# Mutating a minibinder against a GrpB family protein

The target is a GrpB family protein from Microbacteriaceae.

Target sequence: MTTPRRPDATAVELIGGVEPLEVPLHEYDERWPEVFEEHRRRILAVLPRVRVEHIGSTAVPGLAAKPIIDLVVVVDDITAEEDHLDALLAAGYVLRVREPGHRLVRTPTRDVHVHVYERGAAAIDAYLLLRDRLRSDPADRALYEGVKRELMRSRWDDMNAYADAKTAVILAIRERAAR

Starting binder sequence: QSLSKNDVSISLKEKQTVFPLDPDTFKIIWQIVLIKGGEESALNFTDKKEGEARYIEMLKEYGLL

Predicted structure:
Amino acid sequence: MTTPRRPDATAVELIGGVEPLEVPLHEYDERWPEVFEEHRRRILAVLPRVRVEHIGSTAVPGLAAKPIIDLVVVVDDITAEEDHLDALLAAGYVLRVREPGHRLVRTPTRDVHVHVYERGAAAIDAYLLLRDRLRSDPADRALYEGVKRELMRSRWDDMNAYADAKTAVILAIRERAAR
Amino acid sequence: QSLSKNDVSISLKEKQTVFPLDPDTFKIIWQIVLIKGGEESALNFTDKKEGEARYIEMLKEYGLL
């Protein structure tokens, strides 16, 4: 039995407003996979049939990163919020972003980010491609870390400038991964 | 910024959204939301001045300015 499809979000809803870019890089912490697994188990306890993947820089052993765990939950229908979002909220996560094709919930302490995407969303493949390339290629991992360290040597009052500065290295890595 | 008249409302607000290529990264957008006859639509801009210019154009288009 499937939940009827509903209209998706049309605008970005941002709970808590714009937050500054102030989280510094930490050396890779071997406990990051353990934190991910704790949250994977918590999520599967309330959503037993979803796919859960560790994404972002904390998913890459040996890579310096902001100490924020990112994970993706893959659902069948992003608009069926009673089938996924409500369960995540009941599990103790809080809504941060609601936008077309995407929901972001996080721990109240803001150190674990749960990205909800619909099966087949391009973002899922993009995140996994980057993760897998950085896991398997030490040169691209070192390049990515080096770029992040250089960017963090400056103060960034413009979040978009910071994101844009990362774009070139991410696209280069993705191009090599796709060969 | 927001203006309303009759059943038309247009706002321009700063928002934060996840960068599609990297889940660690957020970007700022300037979002225009139009509500007309109970229906909502949105336009997103990564350049503040472009968003502001489009907002003024839409205010004029819908008779709010």

All structures and binding changes here are computed predictions, not measurements.

## Trial 1: phenylalanine in place of Leu21 and Ile28, tyrosine in place of Glu40

With these binder mutations, predicted engagement with the target fades relative to the starting design, which remains the running best. Phe21, in a loop, keeps leucine's contacts with target Leu171 and Arg174, and Phe28, in the third strand, adds one with target Leu21. Tyr40, however, only leans against target Thr10, where glutamate made a hydrogen bond. Binder Lys15 also loses its hydrogen bond to target Val12. These polar losses may outweigh the extra packing.

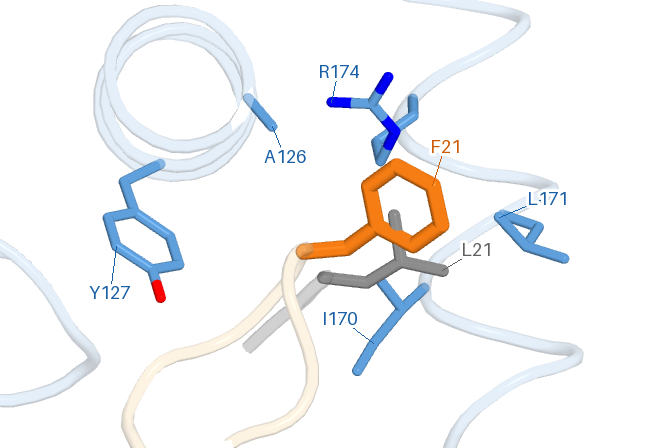
Phenylalanine in place of Leu21 near target Leu171 and Arg174, with old side chains gray, new ones orange and target residues blue. These views use one predicted model apiece and draw its polar contacts as dashes; the discussion ignores those that don't recur across predictions.

## Trial 2: glutamine in place of Leu21, asparagine in place of Thr25

All told, this variant is predicted to bind more weakly and is dropped. Polar Gln21 only grazes the helical patch around target Leu171 where leucine rested. Asn25, in the same loop, stays against target Ala163 but lacks threonine's hydrogen bond to target Lys166. Either loss could be responsible.

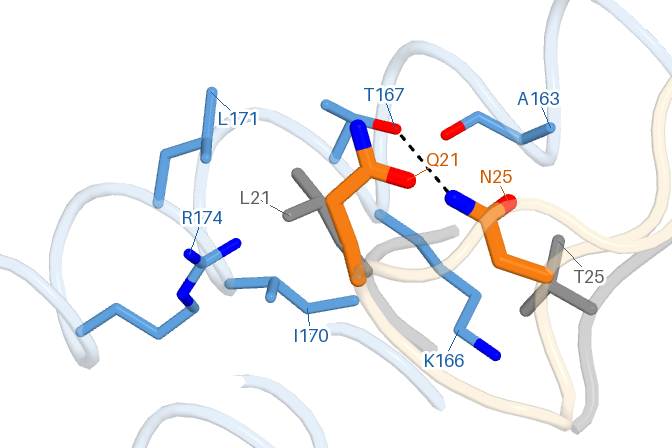
Glutamine in place of Leu21 and asparagine in place of Thr25, with target Ala163, Lys166, Leu171 and Arg174.

## Trial 3: arginine in place of Glu14, serine in place of Ile28

The predicted effect on binding, judged against the running best, is roughly neutral, and neither mutation is kept. Position 14, in the second strand, touches target Val18 with either charge. Ser28 gives up isoleucine's contacts with target Val18 and Met159 but retains the backbone hydrogen bond to target Asn160, which may matter more.

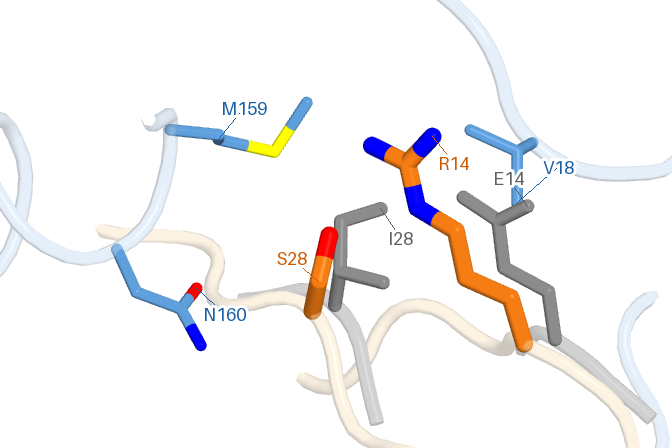
Serine in place of Ile28 and arginine in place of Glu14, with target Val18, Met159 and Asn160.

## Trial 4: glutamate in place of Lys5, serine in place of Asp7

This variant's engagement with the target likely remains steady, and the running best stands. Position 5, in the first strand, and position 7, in a loop, make no lasting target contact before or after, which probably explains the indifference.

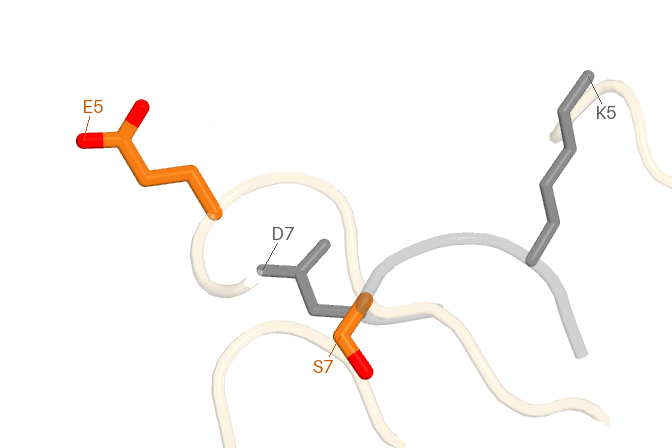
Glutamate in place of Lys5 and serine in place of Asp7, with the old binder laid onto the new pose and no target residue nearby.

## Trial 5: alanine in place of Asp24, tryptophan in place of Gln31

All told, this variant is predicted to bind far more weakly and is discarded. It cannot be placed reliably, so only the old contacts offer clues. Loop residue Asp24 hydrogen-bonds to the side chain and backbone of target Ser57, which alanine's methyl group cannot do. Gln31, in the third strand, bonds to the backbone of target Val12, where tryptophan may be too bulky.

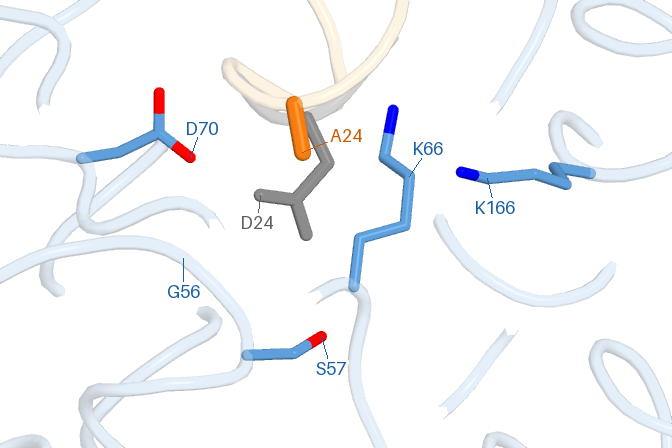
Alanine in place of Asp24, with target Ser57, Lys66 and Asp70.

## Trial 6: methionine in place of Phe26, arginine in place of Asn44

The predicted effect on binding is an improvement, and this variant becomes the running best. Phe26, in the third strand, lay against target Leu104 and His113, whereas Met26 only brushes target Leu21 and Val97. In the fourth strand, the longer Arg44 reaches target Pro100, where asparagine had no steady contact. Binder Phe19 also gains a backbone hydrogen bond to target Tyr127. With other contacts lost, the source of the gain is unclear.

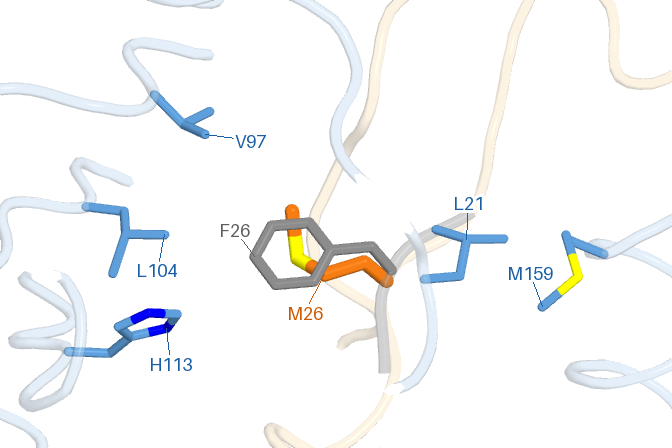
Methionine in place of Phe26, with target Leu21, Val97, Leu104 and His113.

## Trial 7: valine in place of Gln16, tryptophan in place of Leu21

Predicted engagement fades sharply, no dependable pose emerges, and both mutations are dropped. Gln16, in the second strand, hydrogen-bonds to target Arg96 and the backbone of target Glu19. Valine's side chain cannot replace those bonds, and tryptophan may crowd leucine's spot beside target Leu171.

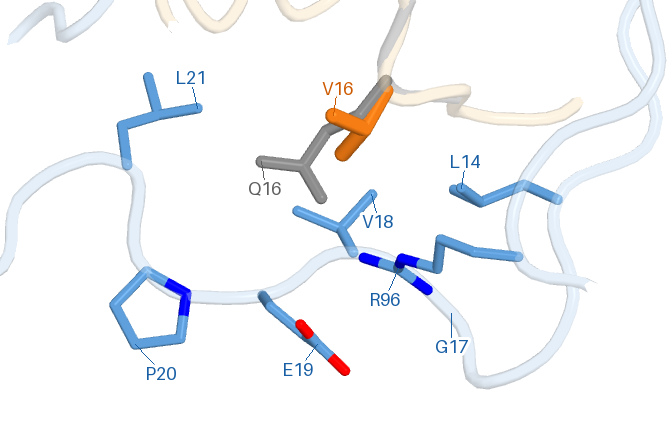
Valine in place of Gln16, laid onto the earlier pose, with target Leu14, Val18, Glu19 and Arg96.

## Trial 8: asparagine in place of Phe19, tyrosine in place of Asp22

All told, this variant is expected to bind far more weakly, has no trustworthy placement, and is set aside. Loop residue Asp22 makes a hydrogen bond to target Tyr144 and a salt bridge with target Lys166, an arrangement that a large neutral ring probably disrupts. Phe19 bonds to target Tyr127 through its backbone, which asparagine could in principle also do.

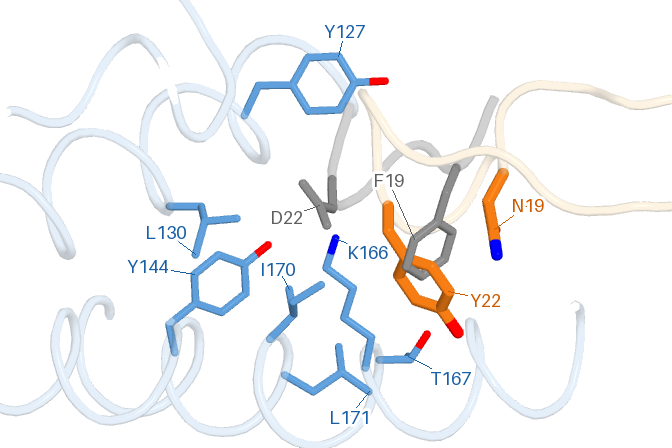
Tyrosine in place of Asp22 and asparagine in place of Phe19, laid onto the earlier pose, with target Tyr127, Tyr144 and Lys166.

## Trial 9: phenylalanine in place of Leu21 and Ile28, alanine in place of Pro23

The predicted effect on binding is a large reduction, with no reliable pose, so the running best stands. Pro23 nestles among target Ile55, Gly56, Asp70 and Tyr127, and its ring should stiffen the binder's loop. Both phenylalanines still allowed a pose in trial 1, so suspicion falls on alanine, although the backgrounds differ.

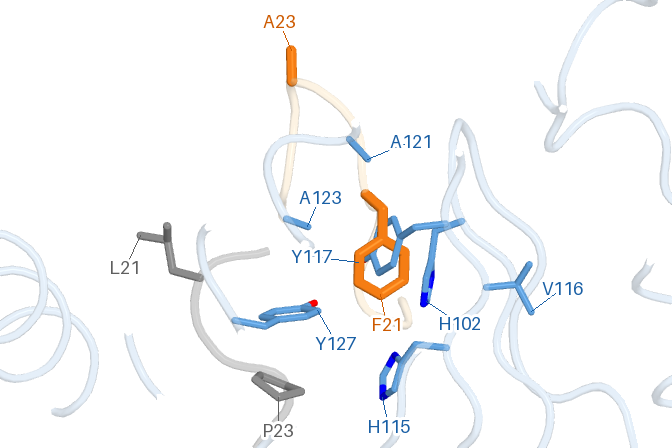
Phenylalanine in place of Leu21 and alanine in place of Pro23, laid onto the earlier pose, with target His115, Tyr117 and Tyr127.

## Trial 10: isoleucine in place of Lys27

The Ile27 variant's engagement with the target likely intensifies, and it becomes the running best. Lysine, in the third strand, touched target Ala163 and formed a salt bridge with target Asp164, while isoleucine merely skims target Met159, Asn160 and Ala163. These contacts do not explain the gain. A β-branched side chain may steady the strand, and the neighboring loop does resettle, with binder Phe19 meeting target Ala163 and binder Leu21 meeting target Thr167.

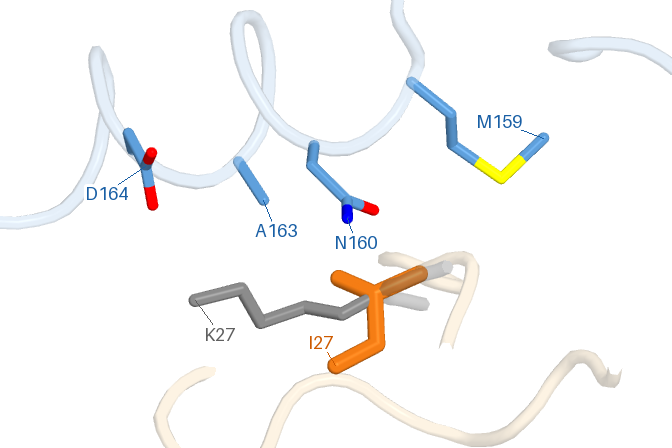
Isoleucine in place of Lys27, with target Met159, Asn160, Ala163 and Asp164.

## Trial 11: aspartate in place of Glu14, glycine in place of Phe19

All told, this variant is predicted to bind about as well as the running best and is not adopted. The shorter Asp14 nearly lets go of target Val18. Gly19 trades the ring's contact with target Ala163 for a backbone hydrogen bond to target Tyr127. The ring thus seems dispensable, which points toward Tyr22 as the trouble in trial 8.

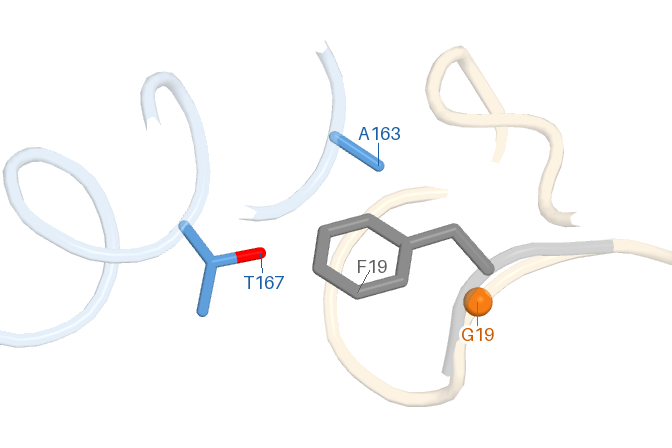
Glycine in place of Phe19, with target Ala163 and Thr167.

## Trial 12: arginine in place of Gln16, glutamine in place of Pro23, methionine in place of Asp24

The predicted effect on binding is a steep reduction, the pose is uncertain, and nothing is kept. Arg16 would bring positive charge toward target Arg96, Gln23 removes the ring seated by target Ile55 and Tyr127, and Met24 cannot reproduce aspartate's bonds to target Ser57. Any of these could suffice.

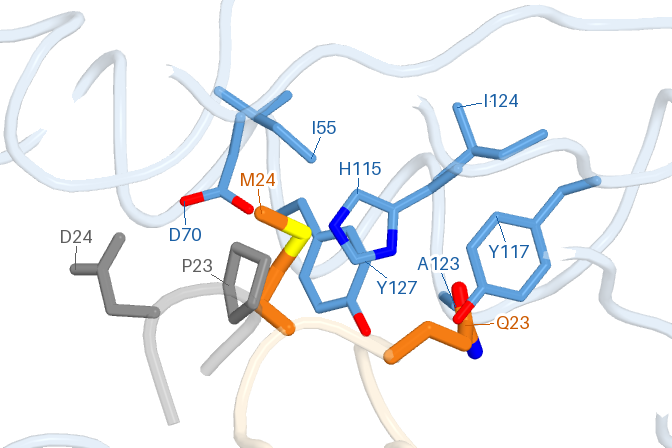
Methionine in place of Asp24 and glutamine in place of Pro23, laid onto the earlier pose, with target Ile55, Asp70 and Tyr127.

## Trial 13: leucine in place of Gln31

The Leu31 variant's engagement with the target likely fades, so glutamine stays. Leucine still sits against target Ala11 and Val12 but cannot hydrogen-bond to the Val12 backbone. As this is a lone mutation, the missing bond is the probable cause.

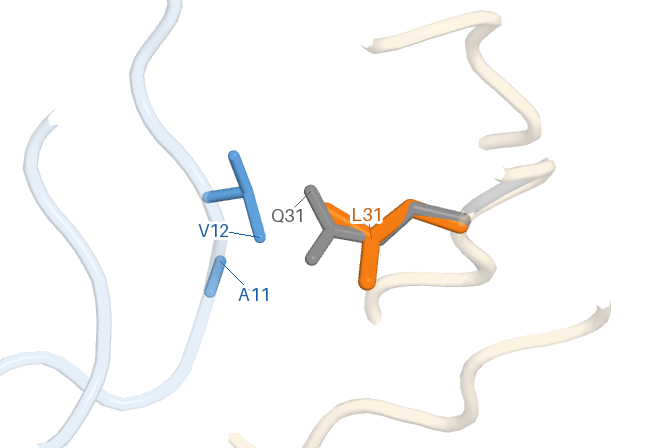
Leucine in place of Gln31, with target Ala11 and Val12.

## Trial 14: glutamate in place of Asp24, aspartate in place of Thr25, leucine in place of Ile28

All told, this variant is predicted to bind more strongly and becomes the running best. Glu24 preserves the hydrogen bonds to target Ser57 and Lys66, escapes aspartate's close approach to the like-charged target Asp70, and forms salt bridges with target Lys148 and Lys166. Asp25 swaps threonine's hydrogen bond to target Lys166 for salt bridges with both that lysine and target Lys66, although binder Asp22 loses its own bridge. Leu28 keeps isoleucine's contacts. Better charge matching is a plausible explanation, but no mutation is tested alone.

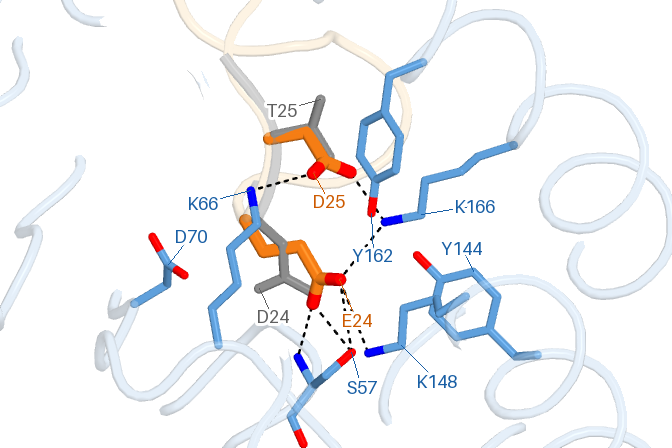
Glutamate in place of Asp24 and aspartate in place of Thr25, with target Ser57, Lys66, Asp70, Lys148 and Lys166.

## Trial 15: tyrosine in place of Leu21 and Leu28, proline in place of Ile27

The predicted effect on binding is a large reduction, without a credible pose, and the variant is dropped. Proline may distort the third strand next to position 28's backbone bond with target Asn160. The tyrosines may also crowd the leucines' sites, around target Leu171 for position 21 and target Met159 for position 28.

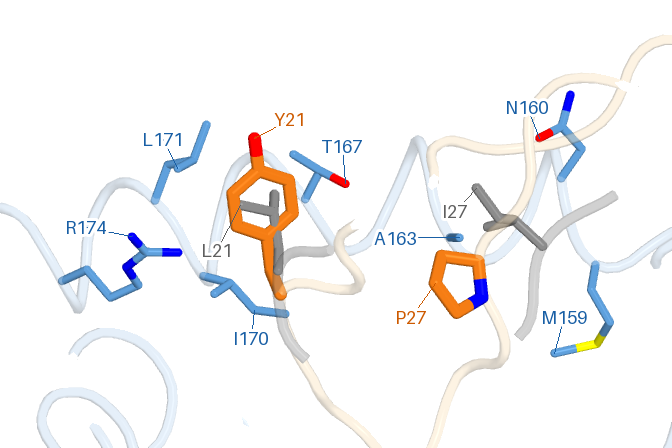
Tyrosine in place of Leu21 and proline in place of Ile27, with target Asn160, Ala163, Ile170 and Leu171.

## What the predictions favor

The best design overall comes from trial 14. It carries Glu24, Asp25, Met26, Ile27, Leu28 and Arg44, has a confidently modelled interface, and is predicted to bind far better than the start.

Final binder sequence: QSLSKNDVSISLKEKQTVFPLDPEDMILIWQIVLIKGGEESALRFTDKKEGEARYIEMLKEYGLL

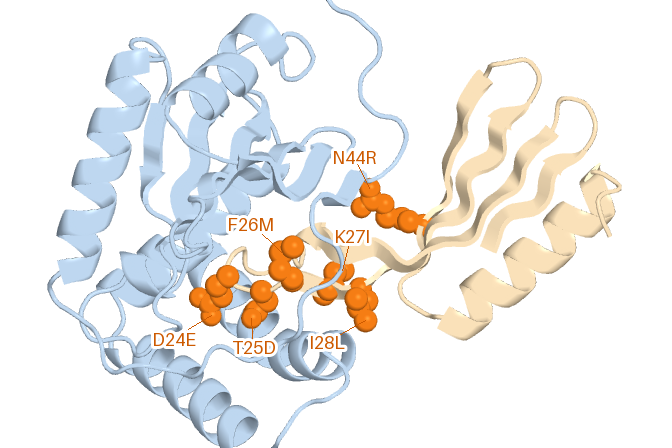
The final complex, with the target pale blue, the binder pale orange and side chains that differ from the start as orange spheres.

The predictions favor a binder loop with leucine at 21 against target Thr167, Ile170 and Leu171, aspartate at 22 bonding to target Tyr144, and proline at 23 beside target Ile55 and Tyr127. Acidic residues at 24 and 25 suit the target's cluster of Lys66, Lys148 and Lys166, with position 24 also bonding to target Ser57.

In the binder's strands, they favor glutamine at 16 for target Glu19 and Arg96, glutamine at 31 for target Val12, isoleucine over lysine at 27, and a backbone bond from 28 to target Asn160. Met26 and Arg44 help as a pair, finally meeting target Leu104 and Glu99, respectively. Binder positions 5, 7, 14 and 19 appear tolerant.

The changes to avoid are leucine at 31 and, on the weaker evidence of combined mutations, aromatic or polar residues at 21, proline at 27, replacement of Gln16 or Pro23, and loss of the acid at 22 or 24.